A patch of exposed hydrocarbon edged with polar and charged groups poses an awkward problem: a binder has to displace water from the greasy part without stranding the polar rim. Such is the site on this target, a bacterial anti-sigma factor antagonist, and the starting design is a 94-residue minibinder. Every effect here comes from comparing predicted interfaces, so structures and outcomes alike are computed, not measured.

Target: MAVFQYSSTKHGGVTVIHIGGSLDAETSPKFDSKIKGEIDKGARKIVCNMAHLDYIASAGLGVLIAANDILSKQGGEIRLSAMNEKIKKIFKLLGFIRLFKLFESDQKAIDSFKGL

Starting binder: EEEKLEEEFAREMEEIQEEVKGLSKEEIRENVKEIAKKVKKLLEKYKKKGLADLFDQFGGAFPIPLEANDGYLMVLFLYKDGSVKLSKPVRIPQ

Predicted starting complex, target first:
Amino acid sequence: MAVFQYSSTKHGGVTVIHIGGSLDAETSPKFDSKIKGEIDKGARKIVCNMAHLDYIASAGLGVLIAANDILSKQGGEIRLSAMNEKIKKIFKLLGFIRLFKLFESDQKAIDSFKGL
Amino acid sequence: EEEKLEEEFAREMEEIQEEVKGLSKEEIRENVKEIAKKVKKLLEKYKKKGLADLFDQFGGAFPIPLEANDGYLMVLFLYKDGSVKLSKPVRIPQ
């Protein structure tokens, strides 16, 4: 059985979420519900920390894409942080880097939203 | 060795993605079967060369981002049974 962990905090005008475990067809609906809940509560600038994410299947990627689409229509964006080398390789190989901005840390991703 | 094989795969996939970049989001939709055929052949080729474990990390469907010439991105999901799905178009962020 796959395990999925989610938490969120606010850092000024930025919502920082942490995801961990596995994002697959079984766990992605929970991720979808949680992140849409953040958007419904007014989150626009989102940092998604992936330090503890061990696996991401197509269903999990679809959640990120859909959420980013919703946010883009509202002047917001998801930025990714702390992606491990395994998942980063997959994103690079397939060209998903063109859709998401990647940062080494939450703080760098948060700072990127400041514009200067 | 394996890094070199992954780089070759990425380059050939990029060639497919660059061809698709000449198409609008509607044209990608109209040609999805032909695009999927090209991707399937590429996956089979590199499976035989040793990348099967890498491809298996995606579970039930292999995802391919396709950038259209009109500022949209779509993700092609190629399933193991040969079926395909194309995501809704998403505006590419700056």

Mutations are always in the binder, and each trial is judged against the incumbent, the best design up to that point.

Trial 1 puts arginine in place of Lys21: predicted binding is about flat. Both side chains hold a positive charge near the target's Arg98, so the like-charge pairing remains. The starting design stays the incumbent.

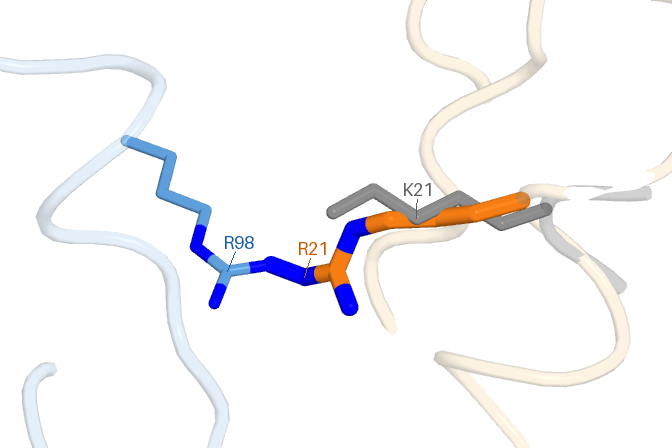
Arginine in place of Lys21 near the target's Arg98, with the old side chain gray, the new one orange and target residues blue. Only one of the repeated predictions is pictured each time, with dashes for its possible hydrogen bonds; some don't hold up in repeat predictions, and the text doesn't count them.

In trial 2, with proline in place of Lys88, the binder's hold is predicted to tighten. The loop lysine has no lasting contact, and proline only grazes the target's Asp69. That explains little, though the ring may stiffen the loop. Pro88 joins the incumbent.

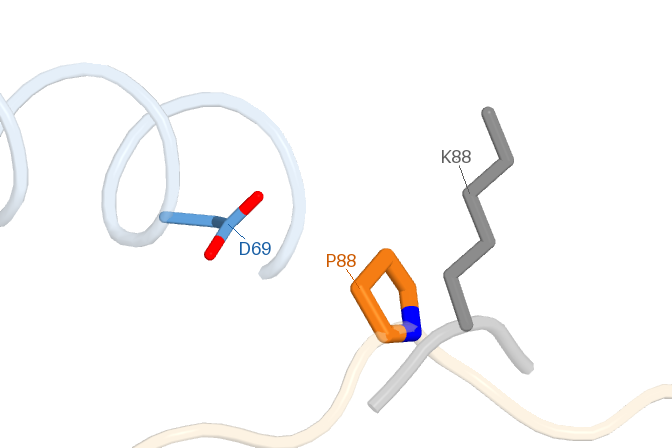
Proline in place of Lys88, with the target's Asp69.

Trial 3, leucine in place of Phe77, brings a large loss in predicted affinity. From the binder's second strand, phenylalanine rests against the target's Ser58. With leucine the complex cannot be placed reliably, so no new contacts can be read. Phe77 stays.

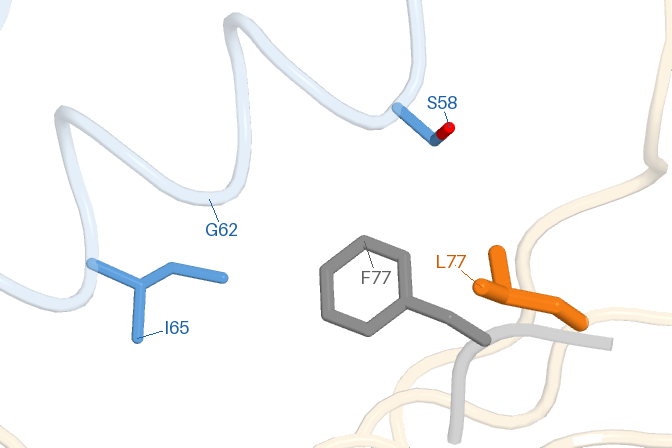
Leucine in place of Phe77, with the target's Ser58, Gly62 and Ile65.

Trial 4 puts leucine in place of Val90: predicted binding goes up. In the incumbent, this loop valine meets the target's Leu99. Leucine also reaches Ile65 and Asp69, and the binder's Pro93 settles against Leu99. The longer side chain probably buries more hydrophobic surface, and it is kept.

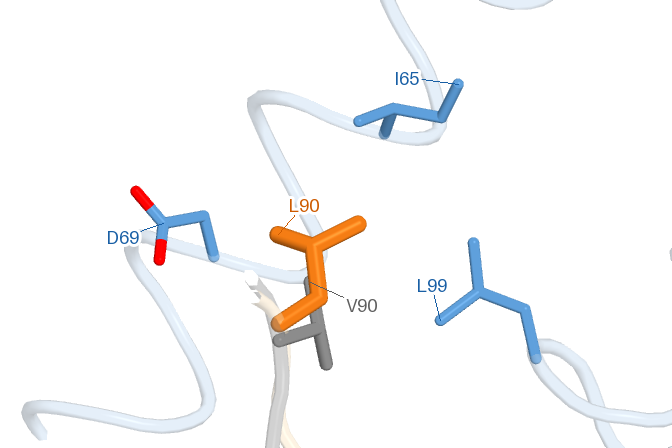
Leucine in place of Val90, with the target's Ile65, Asp69 and Leu99.

In trial 5, with leucine in place of Phe58, the modelled hold loosens. Phenylalanine, on the binder's third helix, lies against the target's Leu61, Ile90 and Leu94. Leucine retains only Leu94 of these, although the backbone hydrogen bonds to the target's Ser58 survive. The binder's Gln17 also loses its hydrogen bond to the Leu94 backbone. Leucine seems to underfill the space, and is dropped.

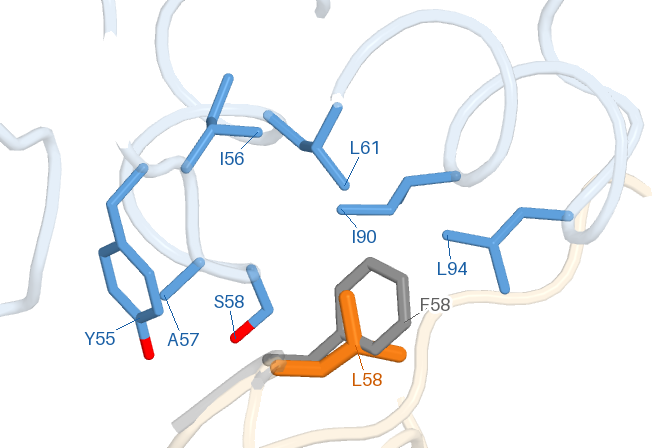
Leucine in place of Phe58, with the target's Ser58, Leu61, Ile90 and Leu94.

Trial 6, tyrosine in place of Phe58, gives a large loss in computed affinity. The hydroxyl bonds to the backbone of the target's Ile90, but contact with Leu61 goes, as does that between the binder's Ala10 and the target's Leu93. The new bond probably cannot repay burying a polar group and disturbing the fit. Phe58 stays.

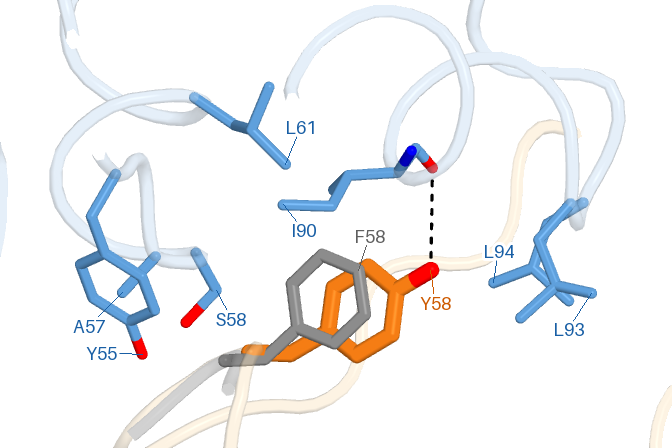
Tyrosine in place of Phe58, with the target's Leu61, Ile90, Leu93 and Leu94.

Trial 7 puts tryptophan in place of Phe9: predicted binding is essentially level. The larger ring, on the first helix, keeps the target's Leu93 and adds Leu94. Extra contact alone does not displace the incumbent.

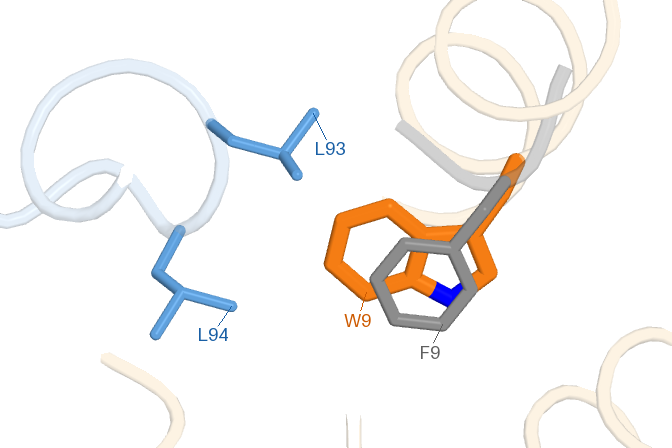
Tryptophan in place of Phe9, with the target's Leu93 and Leu94.

In trial 8, with methionine in place of Phe77, the hold is predicted to loosen sharply. Phenylalanine now spans the target's Ser58 and Ile65, while methionine reaches only Ser58, and the binder's Leu90 leaves the target's Leu99. Like leucine, it may lack the broad, flat face this surface needs. It is discarded.

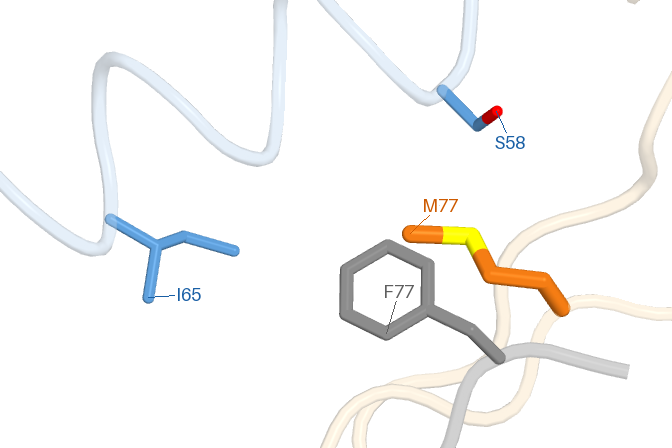
Methionine in place of Phe77, with the target's Ser58 and Ile65.

Trial 9, alanine in place of Leu73, yields a gain in predicted affinity. Leucine on the second strand presses against the target's Leu99, which alanine merely brushes. The neighbors adjust: the binder's Pro65 meets Leu99, Pro88 closes on Asp69, and Leu90 trades Asp69 for Asn68. Although the binder's Ala10 and Gln57 lose packing, removing bulk may let the sheet seat better. Ala73 is carried forward.

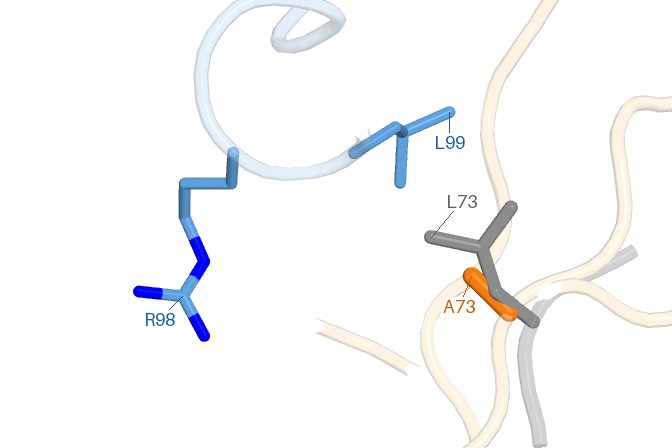
Alanine in place of Leu73, with the target's Arg98 and Leu99.

Trial 10 puts leucine in place of Met13: computed binding hardly moves. Methionine has no regular partner, whereas leucine meets the target's Leu94. The binder's Ala10 regains the target's Leu93, but its Leu90 loses Asn68, so the changes may cancel. Met13 stays.

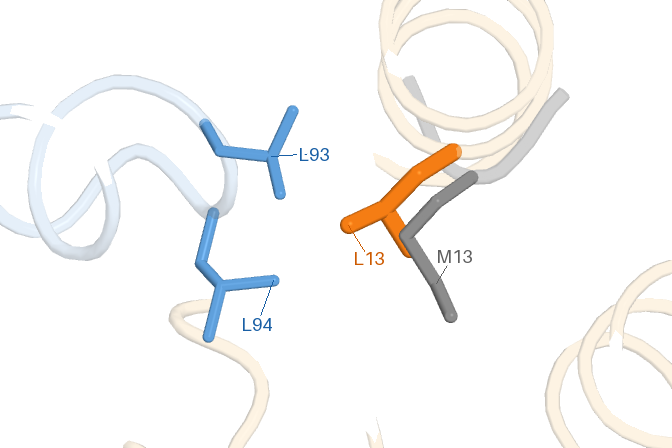
Leucine in place of Met13, with the target's Leu93 and Leu94.

In trial 11, with phenylalanine in place of Leu90, the predicted hold loosens greatly. Leucine sits among the target's Ile65, Asn68 and Phe100, while the ring meets Ile65, Asp69 and Leu99. The binder's Phe77 loses Ile65 and Pro88 loses Asp69, despite a new backbone hydrogen bond from its Gln94 to the target's Lys101. Valine appears too short here and phenylalanine too bulky, so Leu90 remains.

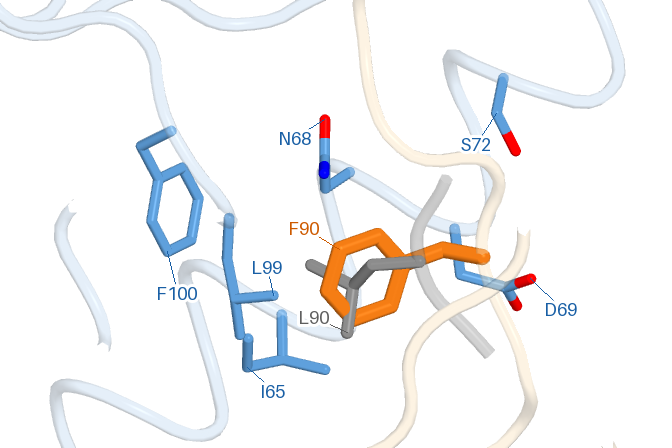
Phenylalanine in place of Leu90, with the target's Ile65, Asn68, Asp69, Leu99 and Phe100.

Trial 12, lysine in place of Arg91, shows no real change in modelled affinity. Either loop residue only skims the target's Leu99, and the charge is conserved. The incumbent stands.

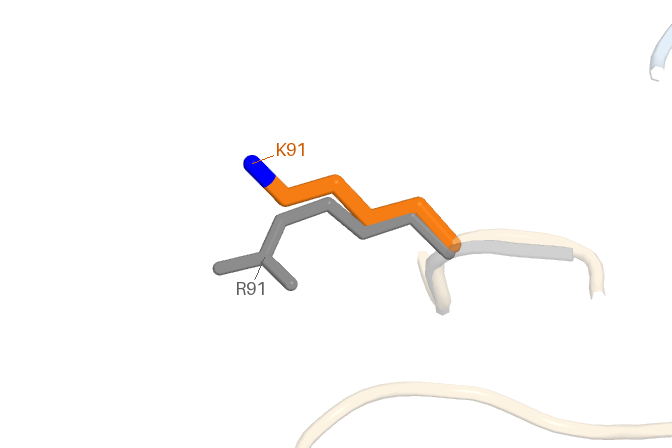
Lysine in place of Arg91, with no target residue near enough to draw.

Trial 13 puts methionine in place of Phe77, now alongside Ala73: predicted binding is far down. Methionine loses the target's Ile65 and scarcely reaches Ser58. The room made at position 73 does not appear to ease the need for the ring, which stays.

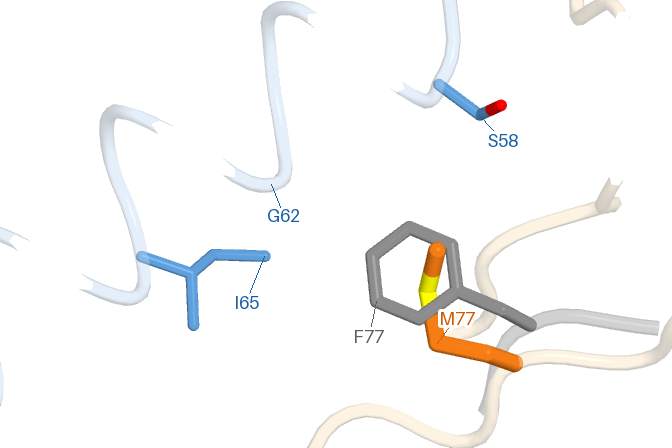
Methionine in place of Phe77, with the target's Ser58, Gly62 and Ile65.

Trial 14 combines leucine in place of Gln57, valine in place of Phe58 and threonine in place of Phe77, and the hold is expected to loosen severely. Leu57 exchanges a backbone hydrogen bond to the target's Tyr55 for contact with Ile90. Val58 keeps Leu94 but loses Ile90 and the bonds to Ser58, and Thr77 finds no consistent partner. Losing both rings is a plausible cause, but the mutations cannot be separated. None is kept.

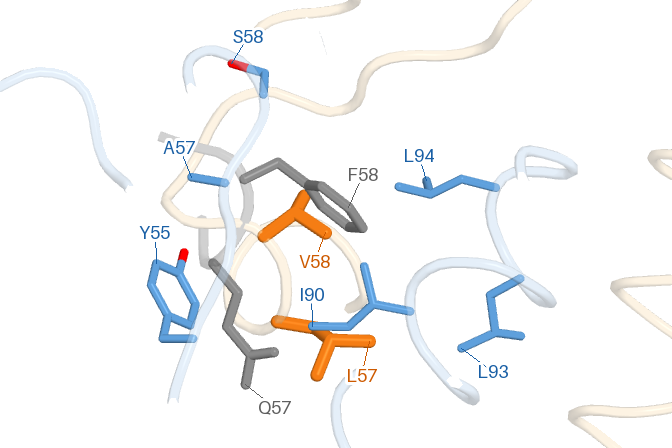
Valine in place of Phe58 and leucine in place of Gln57, with the target's Tyr55, Ser58, Ile90 and Leu94.

Trial 15, with aspartate in place of Glu3, leucine in place of Pro65 and histidine in place of Phe77, gives a loss in predicted affinity. Asp3 forms a new salt bridge with the target's Lys89. Leu65 replaces packing against Leu94 with a backbone hydrogen bond and adds Arg98. The smaller, polar His77 loses both Ser58 and Ile65, which fits the other trials at that position without proving it responsible. The set is dropped.

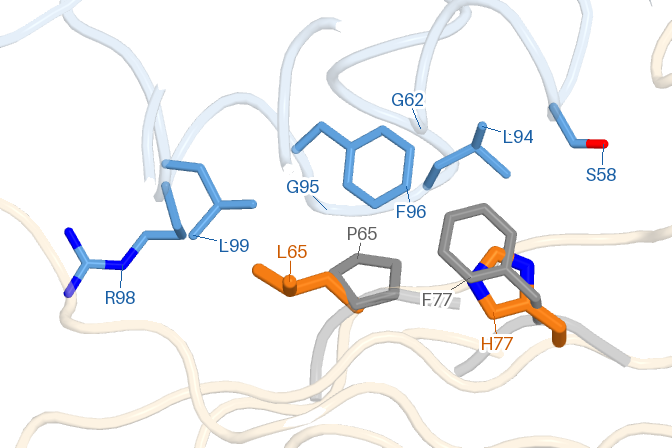
Leucine in place of Pro65 and histidine in place of Phe77, with the target's Ser58, Leu94, Phe96, Arg98 and Leu99.

Trial 16 puts leucine in place of Arg91: predicted binding stays about even. The faint contact with the target's Leu99 vanishes along with the charge, suggesting that neither matters much. Arg91 remains.

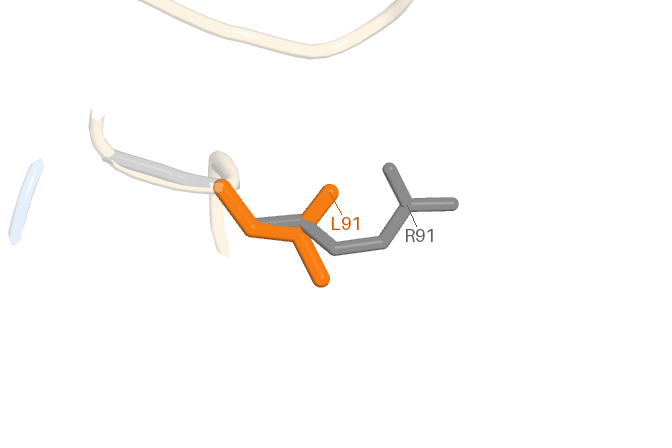
Leucine in place of Arg91, with no target residue near enough to draw.

Trial 17 combines glutamine in place of Glu3, arginine in place of Gln17 and leucine in place of Lys25, and the modelled hold tightens. Arg17 bonds to the backbone of the target's Leu94, as glutamine does, while positions 3 and 25 have no persistent target contact before or after. The binder's Gln57 gains packing against the target's Tyr55. The contacts do not single out a cause, and all three mutations enter the incumbent.

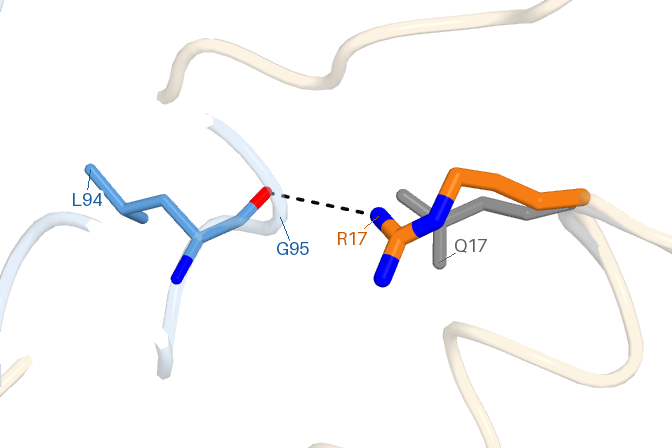
Arginine in place of Gln17, with the target's Leu94 and Gly95.

Trial 18, serine in place of Pro63, brings a loss in computed affinity. Proline on the first strand nestles against the target's Ser58, Leu94 and Phe96. Serine only grazes these and Leu61, and the binder's Phe77 loses the target's Ile65. A small polar group probably covers this greasy spot poorly, so Pro63 stays.

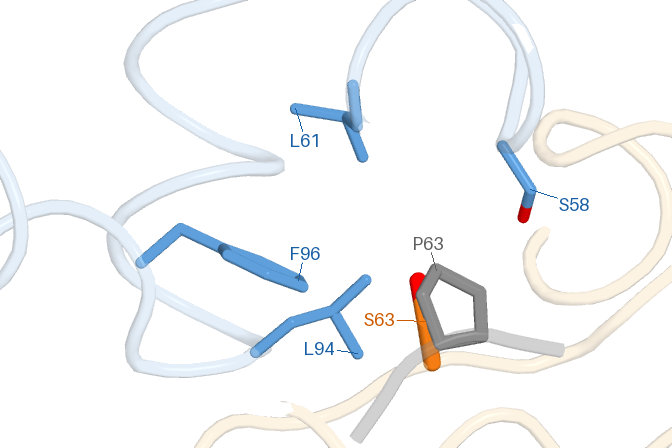
Serine in place of Pro63, with the target's Ser58, Leu61, Leu94 and Phe96.

Trial 19 puts aspartate in place of Glu6: predicted binding is about flat. The shorter acid gives up the salt bridge to the target's Lys89 and lies against Leu93. That bridge seems dispensable, but the incumbent is unchanged.

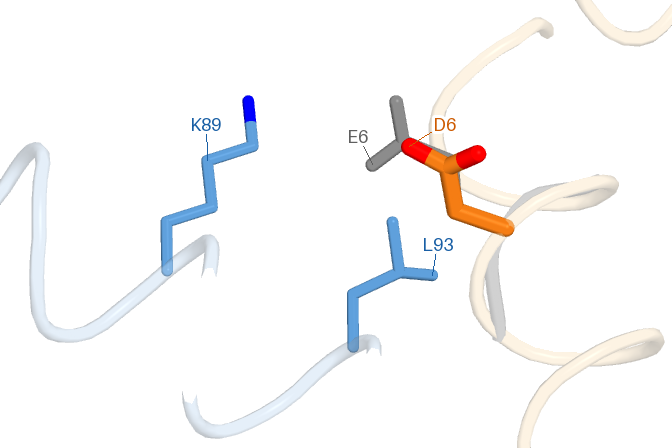
Aspartate in place of Glu6, with the target's Lys89 and Leu93.

The best design overall is that of trial 17, predicted to bind far better than the start, with a confidently modelled interface. It carries Gln3, Arg17, Leu25, Ala73, Pro88 and Leu90.

Final binder: EEQKLEEEFAREMEEIREEVKGLSLEEIRENVKEIAKKVKKLLEKYKKKGLADLFDQFGGAFPIPLEANDGYAMVLFLYKDGSVKLSPPLRIPQ

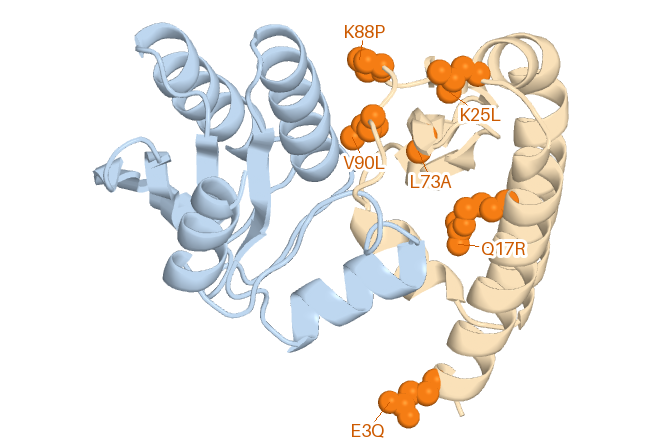
The whole final complex, with the target pale blue, the binder pale orange and side chains that differ from the start as orange spheres.

The predictions favor closely fitted nonpolar side chains on this target. The binder's Phe58 covers the target's Ile90, Leu93 and Leu94 while its backbone bonds to Ser58, and Phe77 spans the target's Ser58 and Ile65. Both positions do best with phenylalanine. The binder's Pro63 and Pro65 cover the target's Leu94 and Phe96, though only Pro63 is tested alone. Position 90 prefers a mid-sized aliphatic side chain against the target's Ile65, Asn68 and Phe100, position 73 a small one near Leu99, and position 88 a proline beside Asp69.

The models argue against smaller or more polar replacements for either phenylalanine, serine at binder position 63 and a phenyl ring at 90. Added bulk at binder position 9, leucine at 13, and the swaps tried at the charged positions 6, 21 and 91 make little predicted difference.